# Nanobody replacements against ribosomal protein bL21

The target is large ribosomal subunit protein bL21 from Bacteroidota.

Target sequence: MYVIVEIAGFQYKVYQDRFVYIPRLKQKEGENVTFNRVLLLERSGDVTIGTPFIKKIQVIGKVLSHIKSDKIIVFKKKRRKGYQIKQGHRQKLTKLKIISINME

Starting nanobody, numbered sequentially along the chain: EVQLVESGGGLVQPGGSLRLSCTASGMISSDFIGGWYRQAPGNQRELAATIWGPRNTKYADSVKGRFTISRDKNTVYLQMNSLKPEDTAVYYCHLLLIPEGGPGGSYWGQGTQVTVSS

Predicted starting complex, target first:
Amino acid sequence: MYVIVEIAGFQYKVYQDRFVYIPRLKQKEGENVTFNRVLLLERSGDVTIGTPFIKKIQVIGKVLSHIKSDKIIVFKKKRRKGYQIKQGHRQKLTKLKIISINME
Amino acid sequence: EVQLVESGGGLVQPGGSLRLSCTASGMISSDFIGGWYRQAPGNQRELAATIWGPRNTKYADSVKGRFTISRDKNTVYLQMNSLKPEDTAVYYCHLLLIPEGGPGGSYWGQGTQVTVSS
Repeated sequence: MYVIVEIAGFQYKVYQDRFVYIPRLKQKEGENVTFNRVLLLERSGDVTIGTPFIKKIQVIGKVLSHIKSDKIIVFKKKRRKGYQIKQGHRQKLTKLKIISINME
Repeated sequence: EVQLVESGGGLVQPGGSLRLSCTASGMISSDFIGGWYRQAPGNQRELAATIWGPRNTKYADSVKGRFTISRDKNTVYLQMNSLKPEDTAVYYCHLLLIPEGGPGGSYWGQGTQVTVSS
């Protein structure tokens, strides 16, 4: 069983007892967060597709940690001087554990 | 970058048929939810059909039995049969990319006009 849930404008395929990395949430570590923008439910081979959302389904996640991603290196090439300029950017992420997918 | 190319719209008589296609170009290695939406003048955009994987489909009541959504690789099709004047609208392709373990994206086509008129 999995669902596809919209979190912060992005879609995630989630399973109970697994985690995802999502954009940084304001909730503190250990807090639960409820998501109700569920696009799709798969259960035992049966698929329900929302139009666009399936009503009466909730995804409950627990904030495990707030982290920064690995650096994204952006190369800038300066032809006249022969240097490459490297810039690193790290995204602020939340590690979220999916503790339940509730129907009804 | 993902780009959607739509084709197959046009003018057709009542009772006629059209086949819309939407091909995603760019690097698509992810599963996606495919859909066709439509918007008639003065109305809100509404879902006509949606597909997940090769066989999981859903249709608006107004098009059930007449429209068939399908996909092949990076192309989503809408076969429209028994067309009625009420089906006249701009039809938009929509893809929601669903990568494993990461964020997806939402992509829209530019729209293609379907006009059903005698």

All structures and changes in binding described here are computed, and none has been tested at the bench.

1. The first mutant is G104R, in CDR3. The starting nanobody has no dependable position on the target, so we cannot say what Gly104 touches. Predicted affinity decreases. The arginine version is not placed reliably either, which leaves no contacts to explain the result, and the starting design remains the parent sequence.

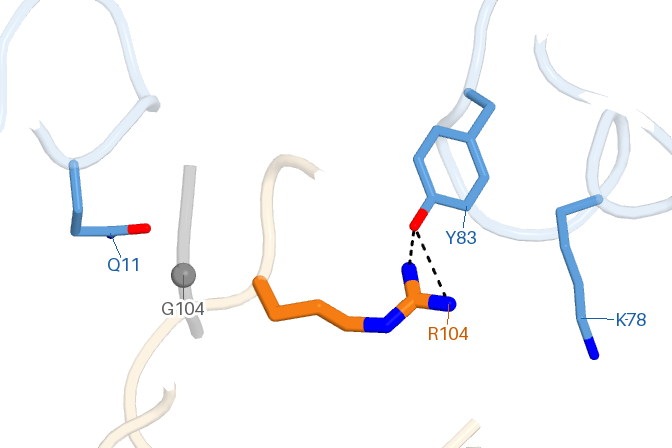
G104R with the old binder laid onto the new pose, showing the old residue in gray, the new one in orange and target Gln11, Lys78 and Tyr83 in blue. Each close-up shows one of several predicted models, with close polar atoms joined by dashes; the text goes by what most predictions agree on, which may be fewer bonds.

2. N56W in CDR2 comes together with G105R in CDR3, again with no trustworthy contacts for the old residues. Computed binding goes up sharply, and this mutant becomes the parent sequence. The nanobody now has a defined position, with Trp56 against target Val47, while Arg105 finds no stable partner. Covering a hydrophobic strand residue with an indole is a plausible gain, but neither replacement is tested alone.

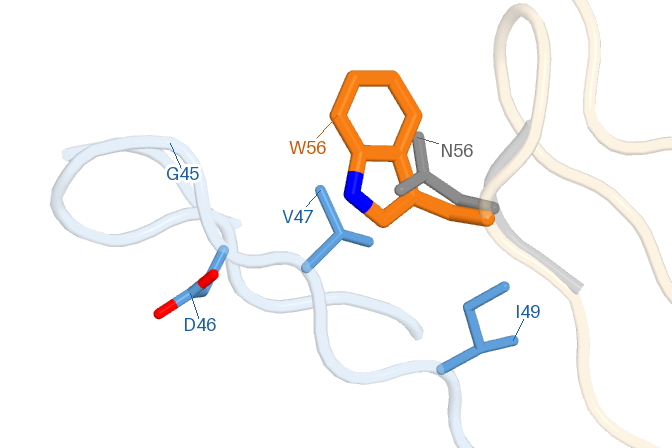
N56W beside target Gly45, Asp46, Val47 and Ile49.

3. K58S shortens a CDR2 side chain that lies across target Ile49 and Thr51. Predicted affinity increases, and the serine is carried forward. Ser58 still touches Ile49 and adds a hydrogen bond to its backbone, while the nanobody's framework Leu47 comes against target Pro52. A small polar residue probably satisfies the exposed strand backbone and lets the surfaces sit closer.

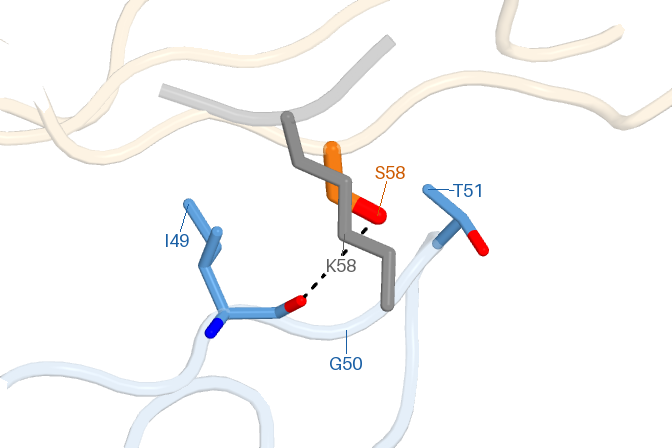
K58S with target Ile49, Gly50 and Thr51.

4. In CDR1, D31I replaces an aspartate that has no persistent contact with the target. The result is a large decrease in predicted affinity. Ile31 only grazes target Lys13. Losing a negative charge near that lysine could matter, but the contacts do not account for so large an effect.

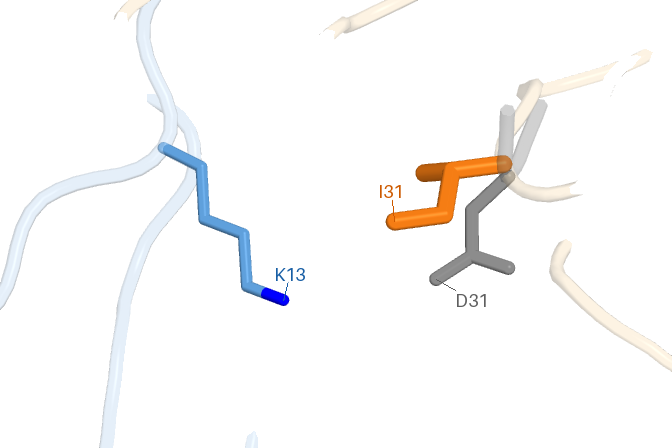
D31I near target Lys13.

5. Glu100 in CDR3 forms a salt bridge with target Lys13, and E100G removes its side chain. Computed binding goes down. The glycine makes no lasting contact, so the lost charge pair is the likely cause, perhaps along with a floppier loop.

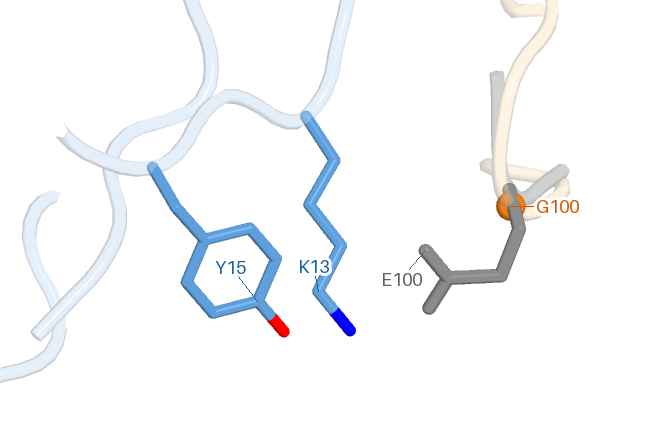
E100G with target Lys13 and Tyr15.

6. S58L puts a leucine where the serine touches target Ile49 and bonds to its backbone. Predicted affinity decreases steeply. Leu58 rests on Ile49 and Thr51 without the hydrogen bond, and nanobody Leu47 loses target Thr51 and Pro52, although nanobody Trp52 picks up target Tyr2. The added hydrophobic bulk seems a poor exchange for the bond and the framework packing.

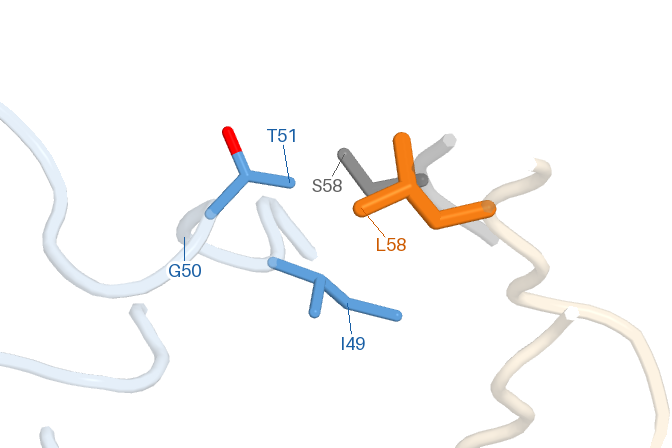
S58L against target Ile49, Gly50 and Thr51.

7. The next mutant pairs S58I, at that same serine, with G102A, at a CDR3 glycine that brushes target Gln11 and Tyr12. Computed binding goes down by a wide margin. Ala102 keeps those faint contacts, whereas Ile58 behaves much like leucine: it touches target Ile49 and Thr51, the hydrogen bond disappears, and nanobody Leu47 leaves target Pro52. That resemblance points to position 58, though the alanine may contribute.

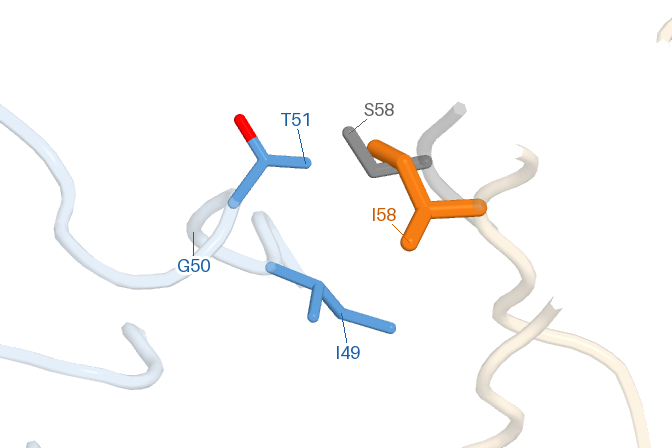
S58I with target Ile49, Gly50 and Thr51.

8. Thr50 in CDR2 sits against target Ile49, and T50I exchanges its hydroxyl for a larger nonpolar group. Predicted affinity decreases greatly. Ile50 touches the same residue, so the contacts offer no explanation. The site may be too tight, or the hydroxyl may help shape the nanobody itself.

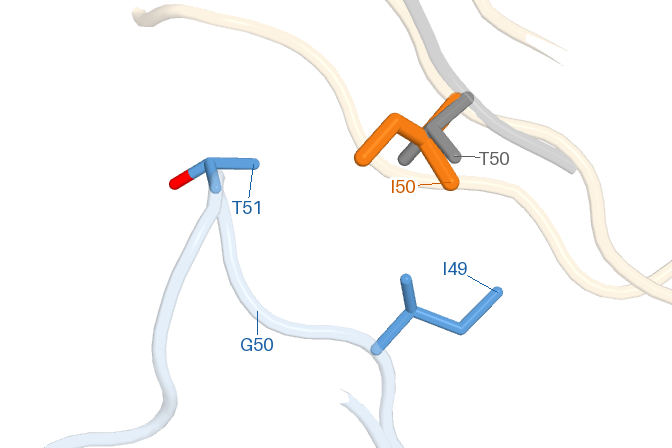
T50I beside target Ile49, Gly50 and Thr51.

9. W52Y alters a CDR2 tryptophan that covers target Ile4, Leu40 and Val47, while S58K restores lysine in place of the serine bonded to target Ile49. Computed binding goes down. Tyr52 hydrogen-bonds to target Tyr2 and touches Leu40, Val47 and Ile49, but no longer Ile4. Lys58 lacks the backbone bond, and the salt bridge from nanobody Glu100 to target Lys13 is also lost. Lysine has already fared worse than serine here, so the tyrosine's own effect is unclear.

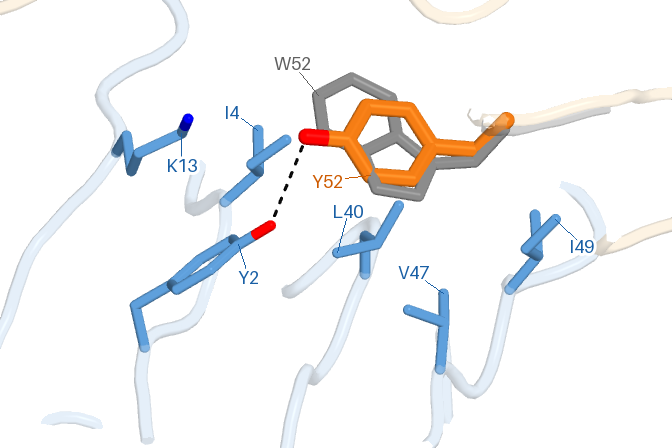
W52Y among target Tyr2, Ile4, Lys13, Leu40, Val47 and Ile49.

10. I98Q and P103V both fall in CDR3, where Ile98 contacts target Ile4 and Lys13, and Pro103 lies against target Phe10 and Tyr12. A large decrease in predicted affinity follows, and the nanobody can no longer be placed with confidence. Making a hydrophobic contact polar and removing a rigid ring from two aromatics could each be costly, but their shares cannot be separated.

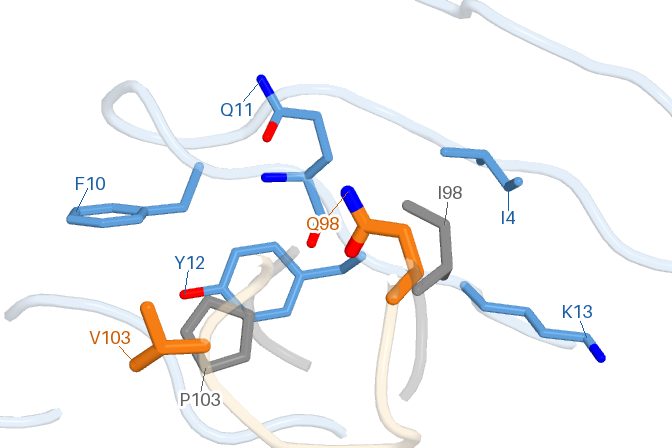
I98Q and P103V laid onto the parent sequence's pose, with target Ile4, Phe10, Gln11, Tyr12 and Lys13.

11. W56Y substitutes a smaller aromatic for the tryptophan on target Val47. Predicted affinity is essentially unchanged, and the parent sequence keeps Trp56. Tyr56 holds Val47 and bonds to the backbone of target Gly45, while nanobody Glu100 adds packing on target Lys13. Meanwhile, nanobody Trp52 loses target Ile4, and Ser58 loses its backbone bond. These shifts apparently cancel, suggesting that either ring can serve.

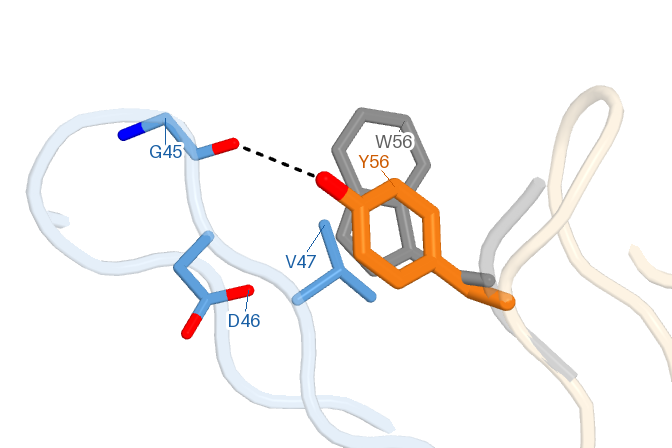
W56Y with target Gly45, Asp46 and Val47.

12. I98F, made alone, enlarges the residue touching target Ile4 and Lys13. Computed binding goes down substantially. Phe98 keeps both partners and reaches target Gln11, but the whole nanobody shifts. Its Gly101 gains a main-chain hydrogen bond with target Tyr21, while its Leu47 loses target Thr51 and Pro52, and its Thr50 loses target Ile49. The rigid ring probably fits only by displacing the other side of the interface.

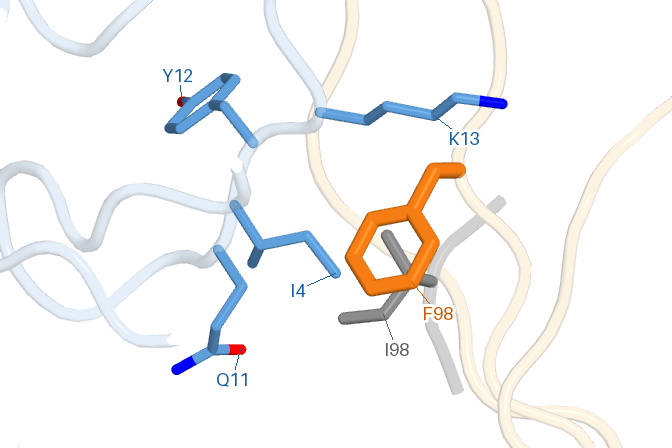
I98F among target Ile4, Gln11, Tyr12 and Lys13.

13. S58V is combined with G102L, changing the serine bonded to target Ile49 and the glycine that skims target Gln11 and Tyr12. Predicted affinity decreases markedly. Leu102 only grazes Gln11. Val58 contacts target Ile49 and Thr51 with no hydrogen bond, and nanobody Leu47 again loses target Pro52. Even a small aliphatic residue seems unable to stand in for serine, with the caveat that Leu102 is not tested separately.

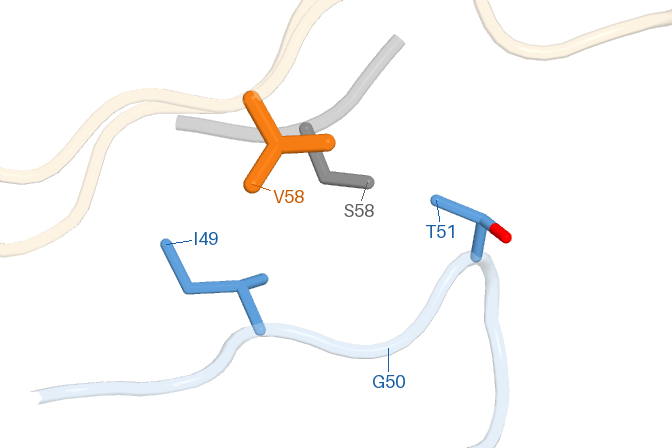
S58V against target Ile49, Gly50 and Thr51.

14. Y59M changes a CDR2 tyrosine in marginal contact with target Thr51. Computed binding stays about level, and the replacement is not kept. Met59 makes the same light contact, as one might expect of a tolerant position at the rim.

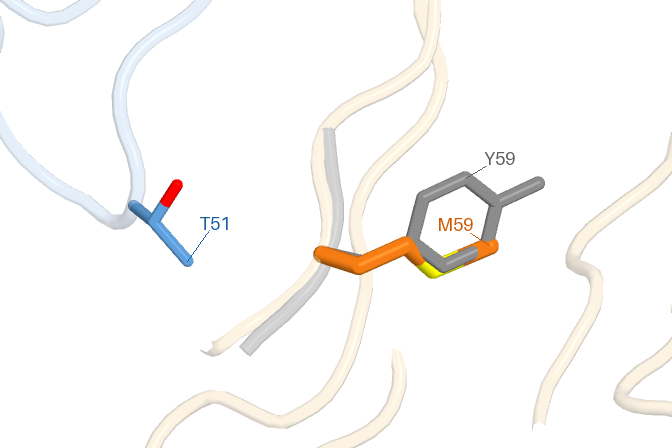
Y59M near target Thr51.

15. In the parent sequence, Gly104 makes a main-chain hydrogen bond with the backbone of target Gln11, and G104D gives it an acidic side chain. Computed binding goes down sharply, and the nanobody's placement becomes uncertain. Such a close backbone approach may need glycine's small size or flexibility. That would also fit the earlier arginine result, although no reliable structure supports that comparison.

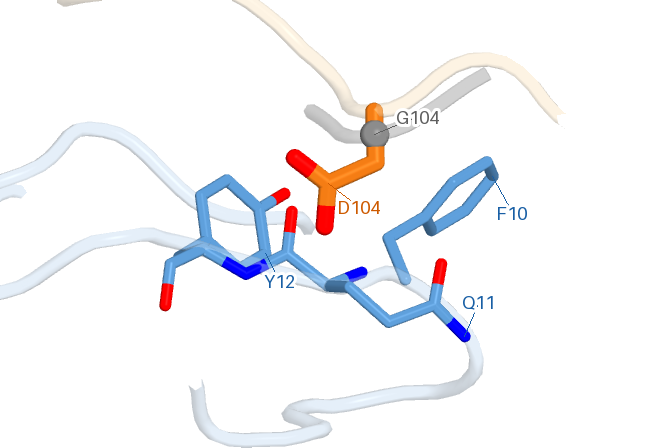
G104D laid onto the parent sequence's pose, with target Phe10, Gln11 and Tyr12.

16. G101S adds a small polar side chain to a CDR3 glycine that lightly touches target Tyr12. Predicted affinity increases, making this the new parent sequence. Ser101 has no consistent target contact, but nanobody Ile33 now meets target Leu39, and nanobody Glu100 hydrogen-bonds to target Tyr15. The benefit looks indirect, perhaps from steadying a glycine-rich loop.

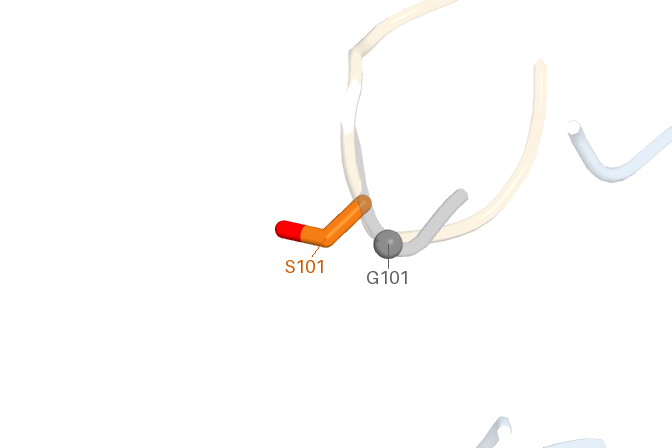
G101S, with no target residue close enough to draw.

17. L96F and I98L change two CDR3 residues, Leu96 lying on target Gln11 and Ile98 on target Ile4 and Lys13. Predicted affinity decreases heavily, and no dependable pose remains. A bulkier ring at 96 or different branching at 98 might spoil the fit, but the pair does not tell us which.

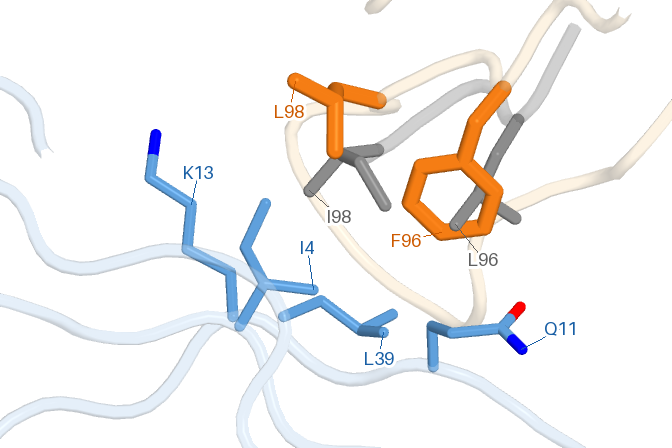
L96F and I98L with target Ile4, Gln11, Lys13 and Leu39.

18. I98M places an unbranched side chain at the isoleucine contacting target Ile4 and Lys13. Computed binding hardly moves, so Ile98 stays. Met98 touches target Ile4, Gln11 and Tyr12, while nanobody Ile33 loses target Leu39 and nanobody Trp52 loses target Ile4. Methionine's flexibility probably lets it adapt where phenylalanine cannot.

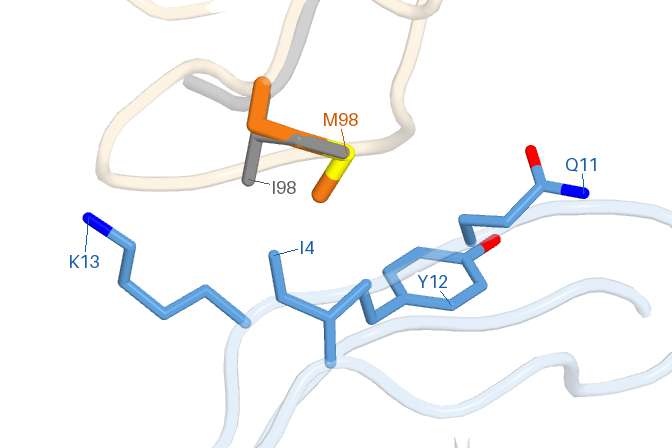
I98M among target Ile4, Gln11, Tyr12 and Lys13.

The best design is mutant 16, which carries N56W, K58S, G101S and G105R. Its predicted affinity is far above that of the start, and its interface is modelled with confidence.

Final sequence: EVQLVESGGGLVQPGGSLRLSCTASGMISSDFIGGWYRQAPGNQRELAATIWGPRWTSYADSVKGRFTISRDKNTVYLQMNSLKPEDTAVYYCHLLLIPESGPGRSYWGQGTQVTVSS

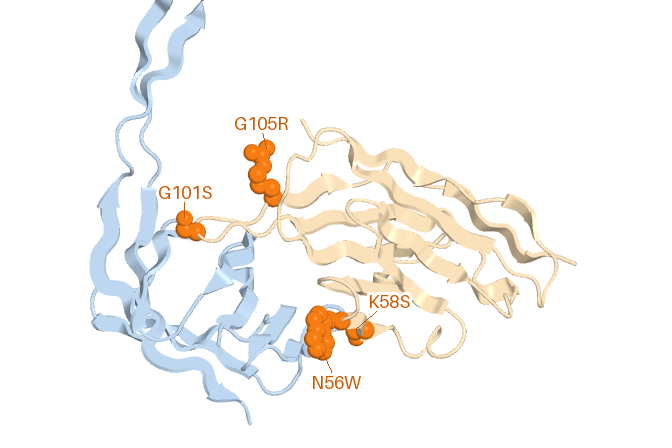
The final complex, with the target in pale blue, the nanobody in pale orange and the side chains that differ from the start as orange spheres.

The predictions favor a binder that covers this target's hydrophobic strand residues and pairs with the exposed backbone beside them. In CDR2, Trp52 covers target Ile4, Leu40 and Val47, and position 56 takes tryptophan or tyrosine against Val47. Position 58 favors a small hydroxyl side chain, with serine finally bonding to both the Ile49 backbone and Thr51 of the target. Nanobody Thr50, Leu47 and Ile33 complete this side, on target Ile49, Thr51 and Pro52, and Leu39, respectively.

In CDR3, the modelled preference is for isoleucine or methionine at 98 against target Ile4, glutamate at 100 for target Lys13 and Tyr15, serine over glycine at 101, and glycine at 104 beside the target's Gln11 backbone. Leu96 on target Gln11 and Pro103 on target Phe10 and Tyr12 look worth keeping, though each is changed only in a pair. The computed results argue against lysine or aliphatic residues at 58, isoleucine at 31 or 50, phenylalanine at 98, and charged side chains at 104.